User: The target is a pyridoxamine 5'-phosphate oxidase N-terminal domain-containing protein from Desulfobacterales: MRLSGSSKAPAAPVGPDARRDAAMALIRAQLTMVLATGTEAPWAAPVYYVYAAPGFYFFSSPQSRHIEQALHSGSAAATIFADSRQWEDIQGLQMSGTIEAVIRRMDQISAIGRFLVKFPFARPFLQADPAASDTQPYVGDRVRIYAFLPQAIYYVNNRLGFGQRTLVDLK

The starting design is a 63-residue minibinder: MSEDDEFMERFLKIMLDILEDNLENFDDDDDDGEDDEEVYDLLMDVYDMAKRLYERYKRMRDR

Predicted starting complex, target first:
């Protein structure tokens, strides 16, 4: 096998622990996940997400097509992929599962905190002291927090072989 | 201010709306026992962080 000669190319993750670690690194690095919903009229929608075991948390309107379809059918699929100009470096996750609204206060707070840490706009701010300032609450249509709850997660990495998928456990 | 900055401002606003709802309803006993002082402190910490970020993006838009 001939590599393209990049000294930064990662070695293929061999073994279940290495694959789990690679999947977690991918999850931390990527910003969007594509949800696939609907059985008779399929739909795909990208969402920003954070991961907090066991779920992938994102914001959506309850009236969005992907939420309405997922709640109606009781099923959803999701994919997270790192694209690359070097096809050998392409890796991703293919997942099946469900979508649920996040109701518990602690889960909502945790998800928002993870969003603030993960996205680049929050990182410079994390070292500053909090400012005490009141903000009026908004009333009206609400975006909600939802979780994609995987039932199966497959890891794909082209350095492990084209077309191969390996079941992973993120626990 | 770019379109990406306007998106981030709106995204932070969504987060603030959710956090403010949690603050307004924190002592609601119907929510079944999540009025722990540790939970409140975390809520306030996350709220303060989100609010500071939102105000920075808002100021950049107003410039």
């Amino acid at each position: 096998m001939r590599l393209s000669g990049s000294s930064k190319a990662p070695a293929a993750p061999v073994g279940p622990d290495a694959r789990r670690d690679a999947a977690m690194a991918l999850i931390r690095a990527q910003l969007t996940m594509v949800l696939a919903t609907g059985t008779e009229a399929p739909w795909a929608a990208p969402v920003y997400y954070v991961y907090a075991a066991p779920g992938f948390y994102f914001f959506s309107s309850p009236q969005s097509r992907h939420i309405e379809q997922a709640l109606h059918s009781g099923s959803a699929a999701a994919t997270i992929f790192a694209d690359s100009r070097q096809w050998e470096d392409i890796q991703g996750l293919q997942m099946s599962g469900t979508i649920e609204a996040v109701i518990r206060r602690m889960d909502q707070i945790s998800a928002i905190g993870r969003f603030l840490v993960k996205f680049p706009f929050a990182r410079p701010f994390l070292q500053a002291d909090p400012a005490a300032s009141d903000t009026q609450p908004y009333v009206g249509d609400r975006v909600r927090i939802y979780a994609f709850l995987p039932q199966a997660i497959y890891y794909v990495n082209n350095r492990l072989g084209f077309g191969q998928r390996t079941l992973v456990d993120l626990k | 201010m770019s379109e990406d900055d306007e998106f981030m401002e709106r995204f932070l606003k969504i987060m603030l709306d959710i956090l403010e709802d949690n603050l307004e309803n924190f002592d609601d006993d119907d929510d079944d026992g999540e009025d722990d002082e540790e939970v409140y402190d975390l809520l306030m910490d996350v709220y303060d962080m989100a609010k500071r970020l939102y105000e920075r993006y808002k100021r950049m838009r107003d410039r």

Where do they meet?

Advisor: The binder's two helices, joined by an acidic loop, cover a largely hydrophobic site. The first lies against target residues including Tyr48, Phe59, Ile112 and Phe115, with its end beside Arg105 and Gln108. The second runs from the target's Met106 and Ile109 past Leu116 to Phe121. All structures and outcomes here are computational predictions, with no experimental measurements behind them.

User: What does Met8Leu do in the binder's first helix?

Advisor: Met8 rests against the target's Phe121. The variant scores about level with the starting design, which remains the incumbent. Leucine reaches the same ring, although the pose shifts, so either hydrophobic side chain seems to serve.

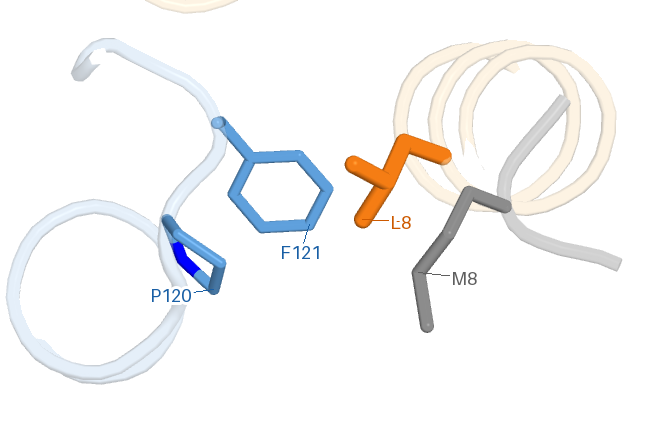
Met8Leu beside target Pro120 and Phe121, with the old side chain gray, the new one orange and target residues blue. These views use one predicted model apiece and draw its polar contacts as dashes; a bond that most other predictions lack is treated as absent in the text.

User: What about Met15Asp with Asp31Gly?

Advisor: Met15, in the first helix, sits among target Phe59, Ile112, Phe115 and Leu116; the loop's Asp31 has no lasting target contact. The pair is predicted to destabilize the complex severely, and no reliable pose emerges. Burying a charge among hydrophobic residues is the likely cost, though the glycine may contribute.

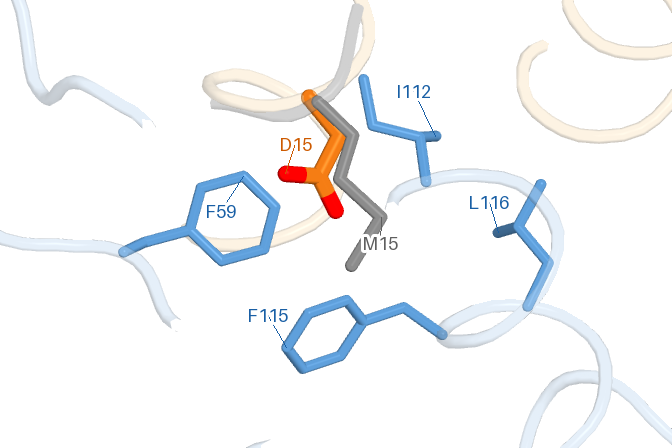
Met15Asp overlaid on the earlier pose, with target Phe59, Ile112, Phe115 and Leu116.

User: And Glu24Pro with Lys51Ser?

Advisor: Neither Glu24 in the first helix nor Lys51 in the second consistently touches the target. This variant scores far below the incumbent and cannot be placed with confidence. Direct contacts don't explain that; proline may distort the end of the first helix.

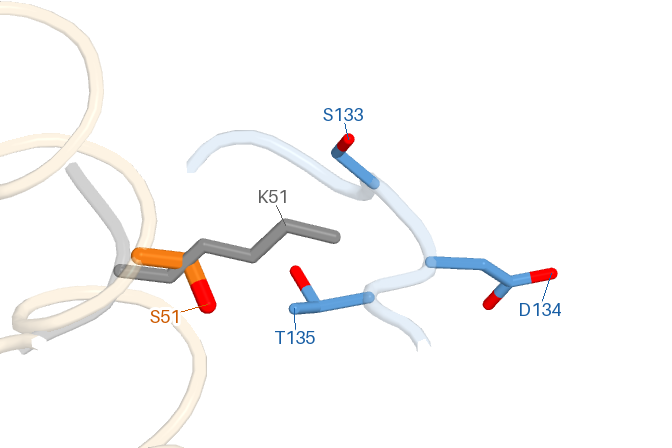
Lys51Ser overlaid on the earlier pose, with target Ser133, Asp134 and Thr135.

User: How do Asn22Asp and Val46Ser fare together?

Advisor: Asn22, late in the first helix, hydrogen-bonds to target Arg105 and Gln108. Val46, in the second, nestles against target Ile109, Ile112 and Gly113. The modelled interaction gets much weaker, leaving the pose uncertain. A small, polar serine plausibly suits that nonpolar patch poorly, but neither replacement is tested alone.

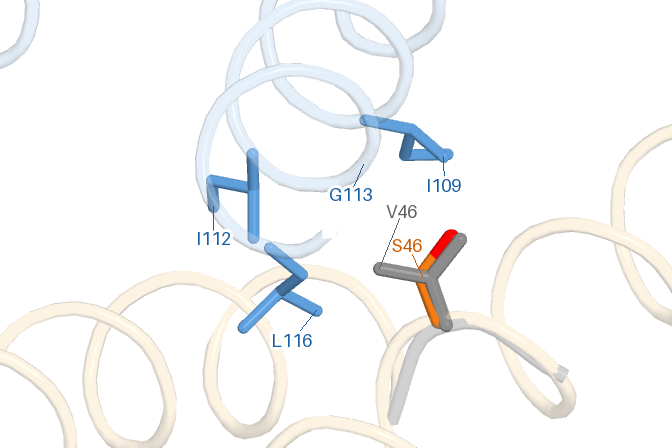
Val46Ser overlaid on the earlier pose, with target Ile109, Ile112, Gly113 and Leu116.

User: What happens with Tyr57Trp?

Advisor: Tyr57, late in the second helix, leans on the target's Phe121. The variant scores below the incumbent and has no dependable pose. Tryptophan is also aromatic, but its larger ring may fit poorly, or tyrosine's hydroxyl may matter.

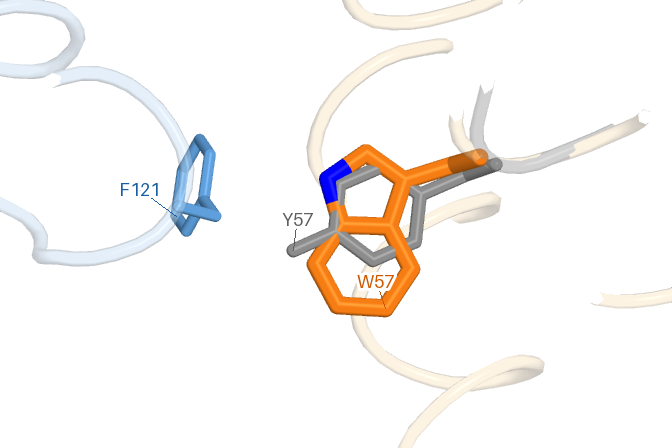
Tyr57Trp overlaid on the earlier pose, with target Phe121.

User: What about Asn22Phe plus Glu24Tyr?

Advisor: Asn22 has its hydrogen bonds to target Arg105 and Gln108, while Glu24 has no regular partner on the target. These replacements are predicted to destabilize the complex greatly, and the binder's placement becomes unclear. Two bulky rings may be hard to accommodate near the helix end, though either could be responsible.

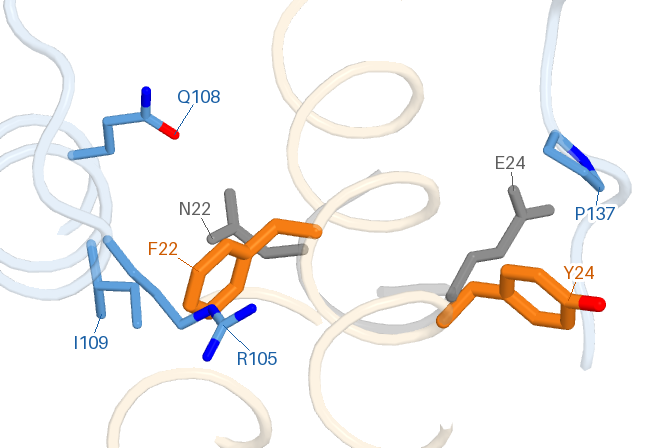
Asn22Phe and Glu24Tyr overlaid on the earlier pose, with target Arg105, Gln108, Ile109 and Pro137.

User: And Glu34Tyr, in the loop?

Advisor: Glu34 only grazes the target's Arg104. The modelled interaction gets stronger, and this variant becomes the incumbent. Tyr34 settles against target Met106, although the binder's Met15 loses contact with target Phe115. The ring probably gives the loop a nonpolar foothold that glutamate cannot offer.

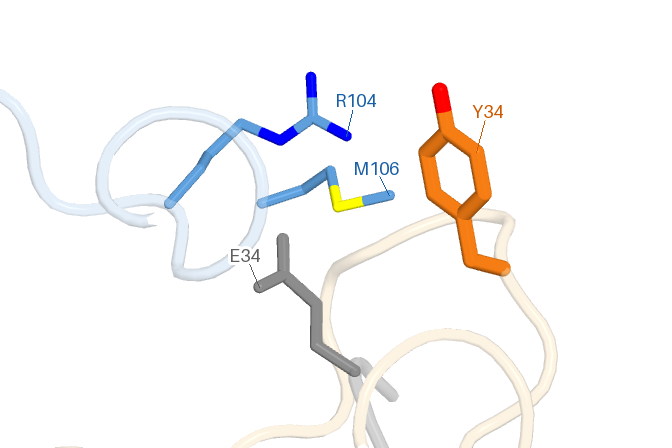
Glu34Tyr with target Arg104 and Met106, the old binder overlaid on the new pose.

User: With Tyr34 in place, what do Met8Arg and Tyr57Trp do?

Advisor: Met8 now touches target Pro120 and Phe121. Tyr57 lies against target Phe121 and Phe125 and hydrogen-bonds to the Phe121 backbone. The pair scores below the incumbent. In a shifted pose, Arg8 still meets Phe121, but Trp57 hardly reaches it. Losing tyrosine's contacts is a plausible cause, since Tyr57Trp is also unfavorable alone.

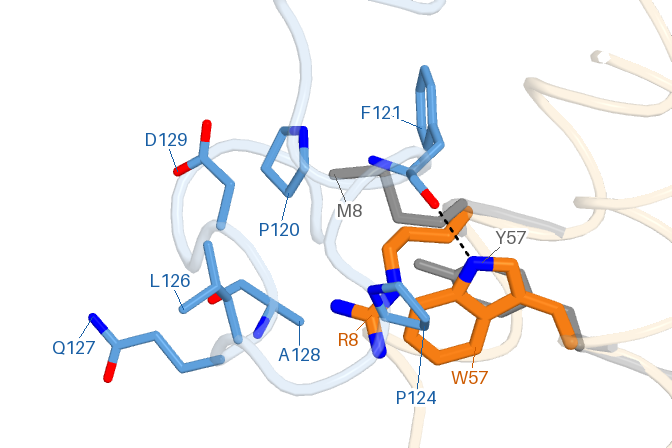
Met8Arg and Tyr57Trp with target Pro120, Phe121, Pro124 and Leu126 through Asp129, the old binder overlaid on the new pose.

User: How about Ile14Thr with Leu53Asp?

Advisor: Ile14, in the first helix, contacts target Phe59 and Val143; Leu53, in the second, contacts target Phe121 and Ala122. The modelled interaction gets far weaker, with no trustworthy pose. Both replacements put polar groups at hydrophobic contacts, so either or both could be at fault.

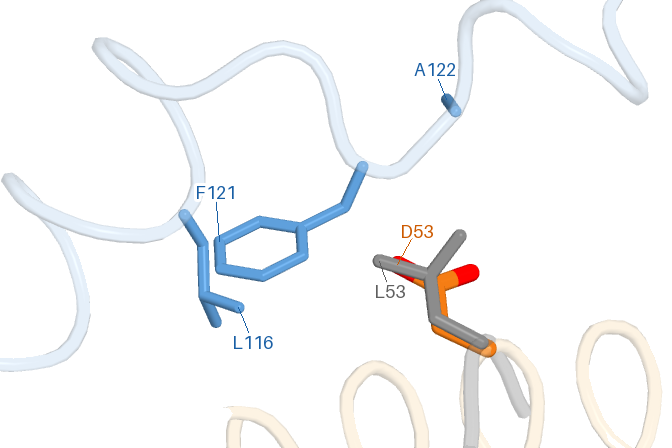
Leu53Asp overlaid on the earlier pose, with target Leu116, Phe121 and Ala122.

User: And Val46Trp with Tyr57Leu?

Advisor: Val46 fits against target Ile109, Ile112 and Gly113, while Tyr57 engages target Phe121 and Phe125. The variant scores far below the incumbent, and its pose is unresolved. Tryptophan may be too large for valine's space, and leucine's side chain cannot make tyrosine's hydrogen bond; the effects cannot be separated.

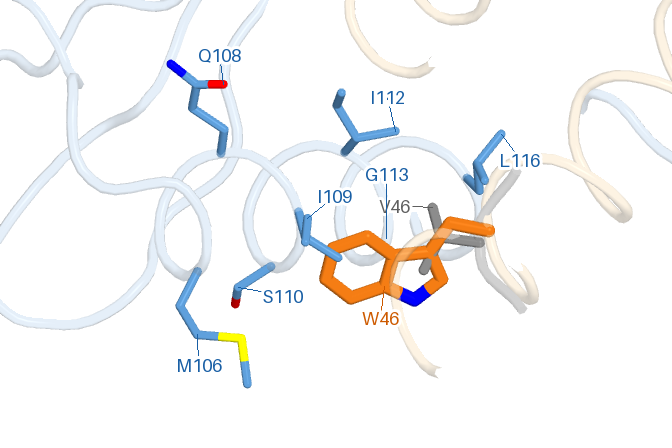
Val46Trp overlaid on the earlier pose, with target residues including Ile109, Ile112, Gly113 and Leu116.

User: What comes of Asn22Leu with Asp30Glu?

Advisor: Asn22 still hydrogen-bonds to target Arg105 and Gln108; the loop's Asp30 makes no persistent contact. The pair is predicted to stabilize the complex and joins Tyr34 in the incumbent. The pose shifts, with Leu22 lying against Arg105 and Gln108 and Glu30 just brushing Arg105. The binder's Asp36 gains a salt bridge to Arg105 and its Val39 meets target Met106, while its Asn25 loses a backbone hydrogen bond to Arg105. Leucine may suit the nonpolar stems of those long target side chains without phenylalanine's bulk, but neither replacement can take sole credit.

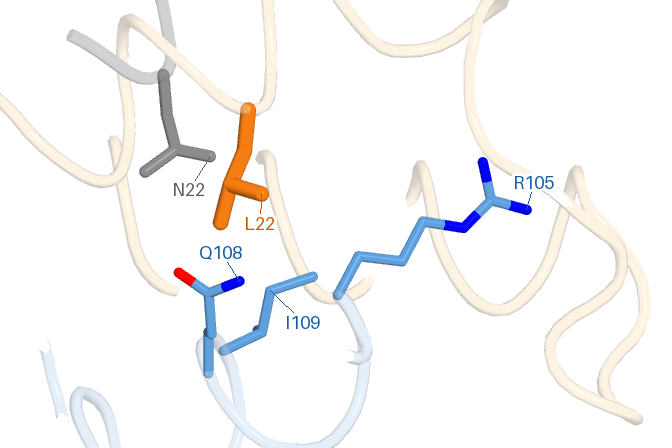
Asn22Leu with target Arg105, Gln108 and Ile109.

User: What does Phe7Tyr do from there?

Advisor: Phe7, early in the first helix, rests on the target's Tyr48. The modelled interaction is essentially unchanged, so the incumbent stays. Tyr7 meets target Asp134 instead, and the binder's Val39 loses contact with target Met106. The exchanged contacts may roughly balance.

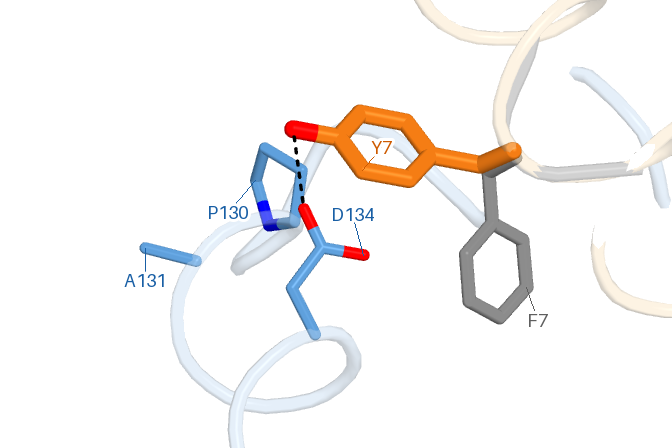
Phe7Tyr with target Pro130, Ala131 and Asp134, the old binder overlaid on the new pose.

User: And Met15Gln?

Advisor: In the incumbent, Met15 is surrounded by target Phe59, Ile112, Leu116 and Phe121. This replacement is predicted to destabilize the complex. Glutamine keeps Phe59 and Ile112 but loses Leu116 and Phe121. Elsewhere, binder Met8 gains target Phe119, and binder Val39 parts from target Met106. Glutamine is close to methionine in size, which suggests that polarity is the problem.

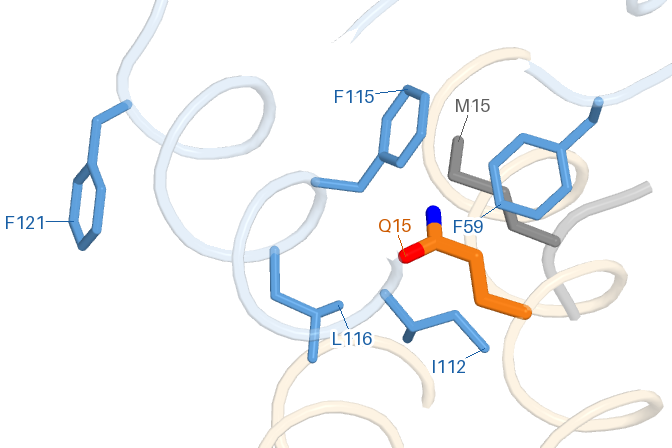
Met15Gln with target Phe59, Ile112, Phe115, Leu116 and Phe121.

User: What about Asp32Gln with Val46Ala?

Advisor: The loop's Asp32 now makes a salt bridge with target Arg105 and a backbone hydrogen bond to target Arg104. Val46 remains against target Ile109, Ile112 and Gly113. The modelled interaction gets much weaker, and no convincing pose remains. Glutamine removes a charge and alanine probably leaves a gap; either loss could matter.

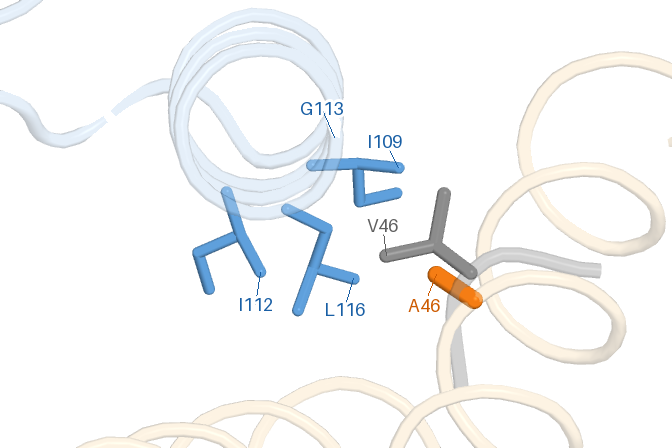
Val46Ala overlaid on the earlier pose, with target Ile109, Ile112, Gly113 and Leu116.

User: How do Leu19Phe and Leu53Arg fare?

Advisor: Leu19, in the first helix, touches target Ile112, and Leu53 touches target Phe121 and Ala122. This variant scores far below the incumbent, with its placement in doubt. Phenylalanine may crowd the interface, while arginine, like aspartate earlier, brings charge to a nonpolar contact. Neither explanation is isolated.

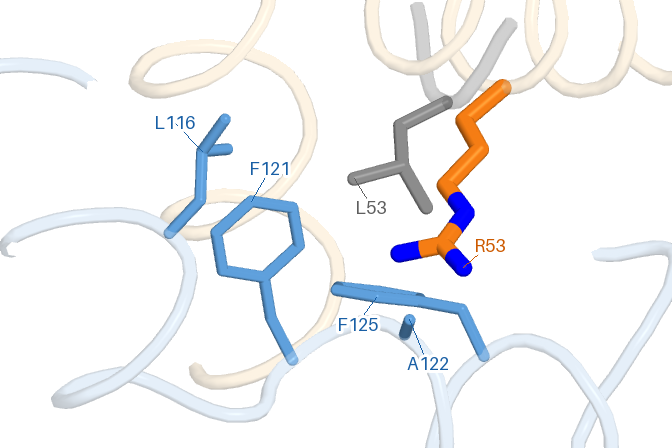
Leu53Arg with target Leu116, Phe121, Ala122 and Phe125.

User: And Leu42Lys with Arg63Ser?

Advisor: Leu42, in the second helix, lies against target Met106 and Ile109; Arg63, at the binder's tail, has no stable target contact. The variant scores above the incumbent and replaces it. Lys42 keeps the same neighbors, and Ser63 also lacks a steady partner, so these contacts don't explain the gain. Lysine's hydrocarbon stem may preserve the packing while its charged tip reaches water.

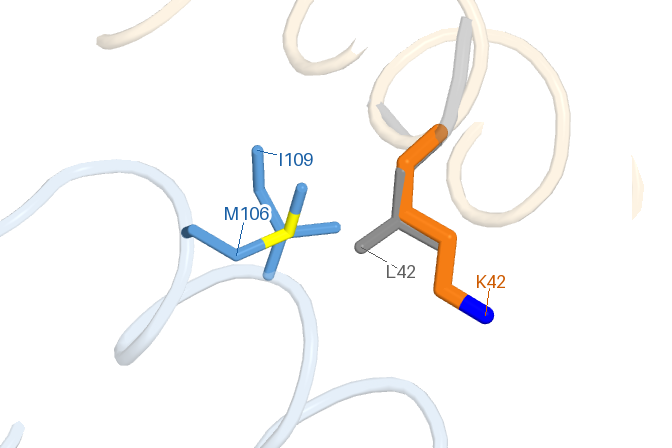
Leu42Lys with target Met106 and Ile109, the old binder overlaid on the new pose.

User: Which design is best overall?

Advisor: It carries Asn22Leu, Asp30Glu, Glu34Tyr, Leu42Lys and Arg63Ser, and scores far above the start, with a confidently predicted interface. Its sequence is: MSEDDEFMERFLKIMLDILEDLLENFDDDEDDGYDDEEVYDKLMDVYDMAKRLYERYKRMRDS

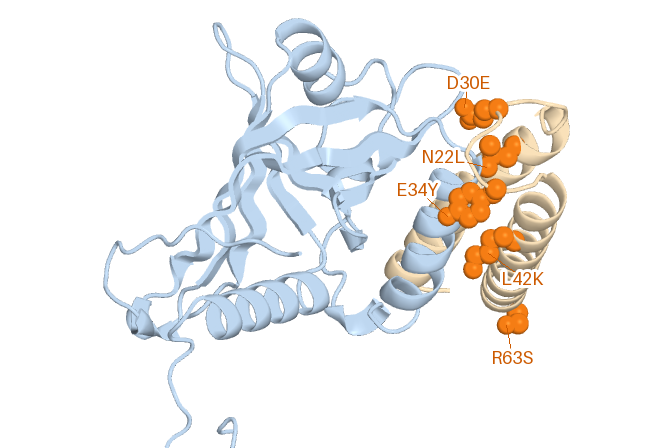
The whole final complex, with the target pale blue, the binder pale orange and side chains that differ from the start as orange spheres.

User: What does this target want from a binder?

Advisor: The predictions favor a closely fitted hydrophobic center. The binder's Phe11, Ile14, Met15, Ile18 and Leu19 cover the patch around target Phe59, Ile112 and Phe115, with Phe7 and Met8 extending it toward target Tyr48 and Phe119. On the second helix, Leu43 and Val46 meet target Ile109, while Met49, Ala50 and Leu53 gather around target Leu116.

Around that center, they favor tyrosine at binder position 34 against target Met106, and tyrosine at 57, which in the final model hydrogen-bonds to target Arg123. Leucine at 22 and lysine at 42 fit too, though each arrives with a second replacement. Acidic binder residues complement the target's arginines: Asp5 pairs with Arg123, Asp21 with Arg142 and Asp36 with Arg105.

The clearest things to avoid in the binder are a polar side chain at 15 and tryptophan at 57. With less certainty, because the evidence comes from paired replacements, the predictions also disfavor charge at 53, proline or added aromatic bulk near the first helix's end, and smaller or much larger side chains in place of Val46.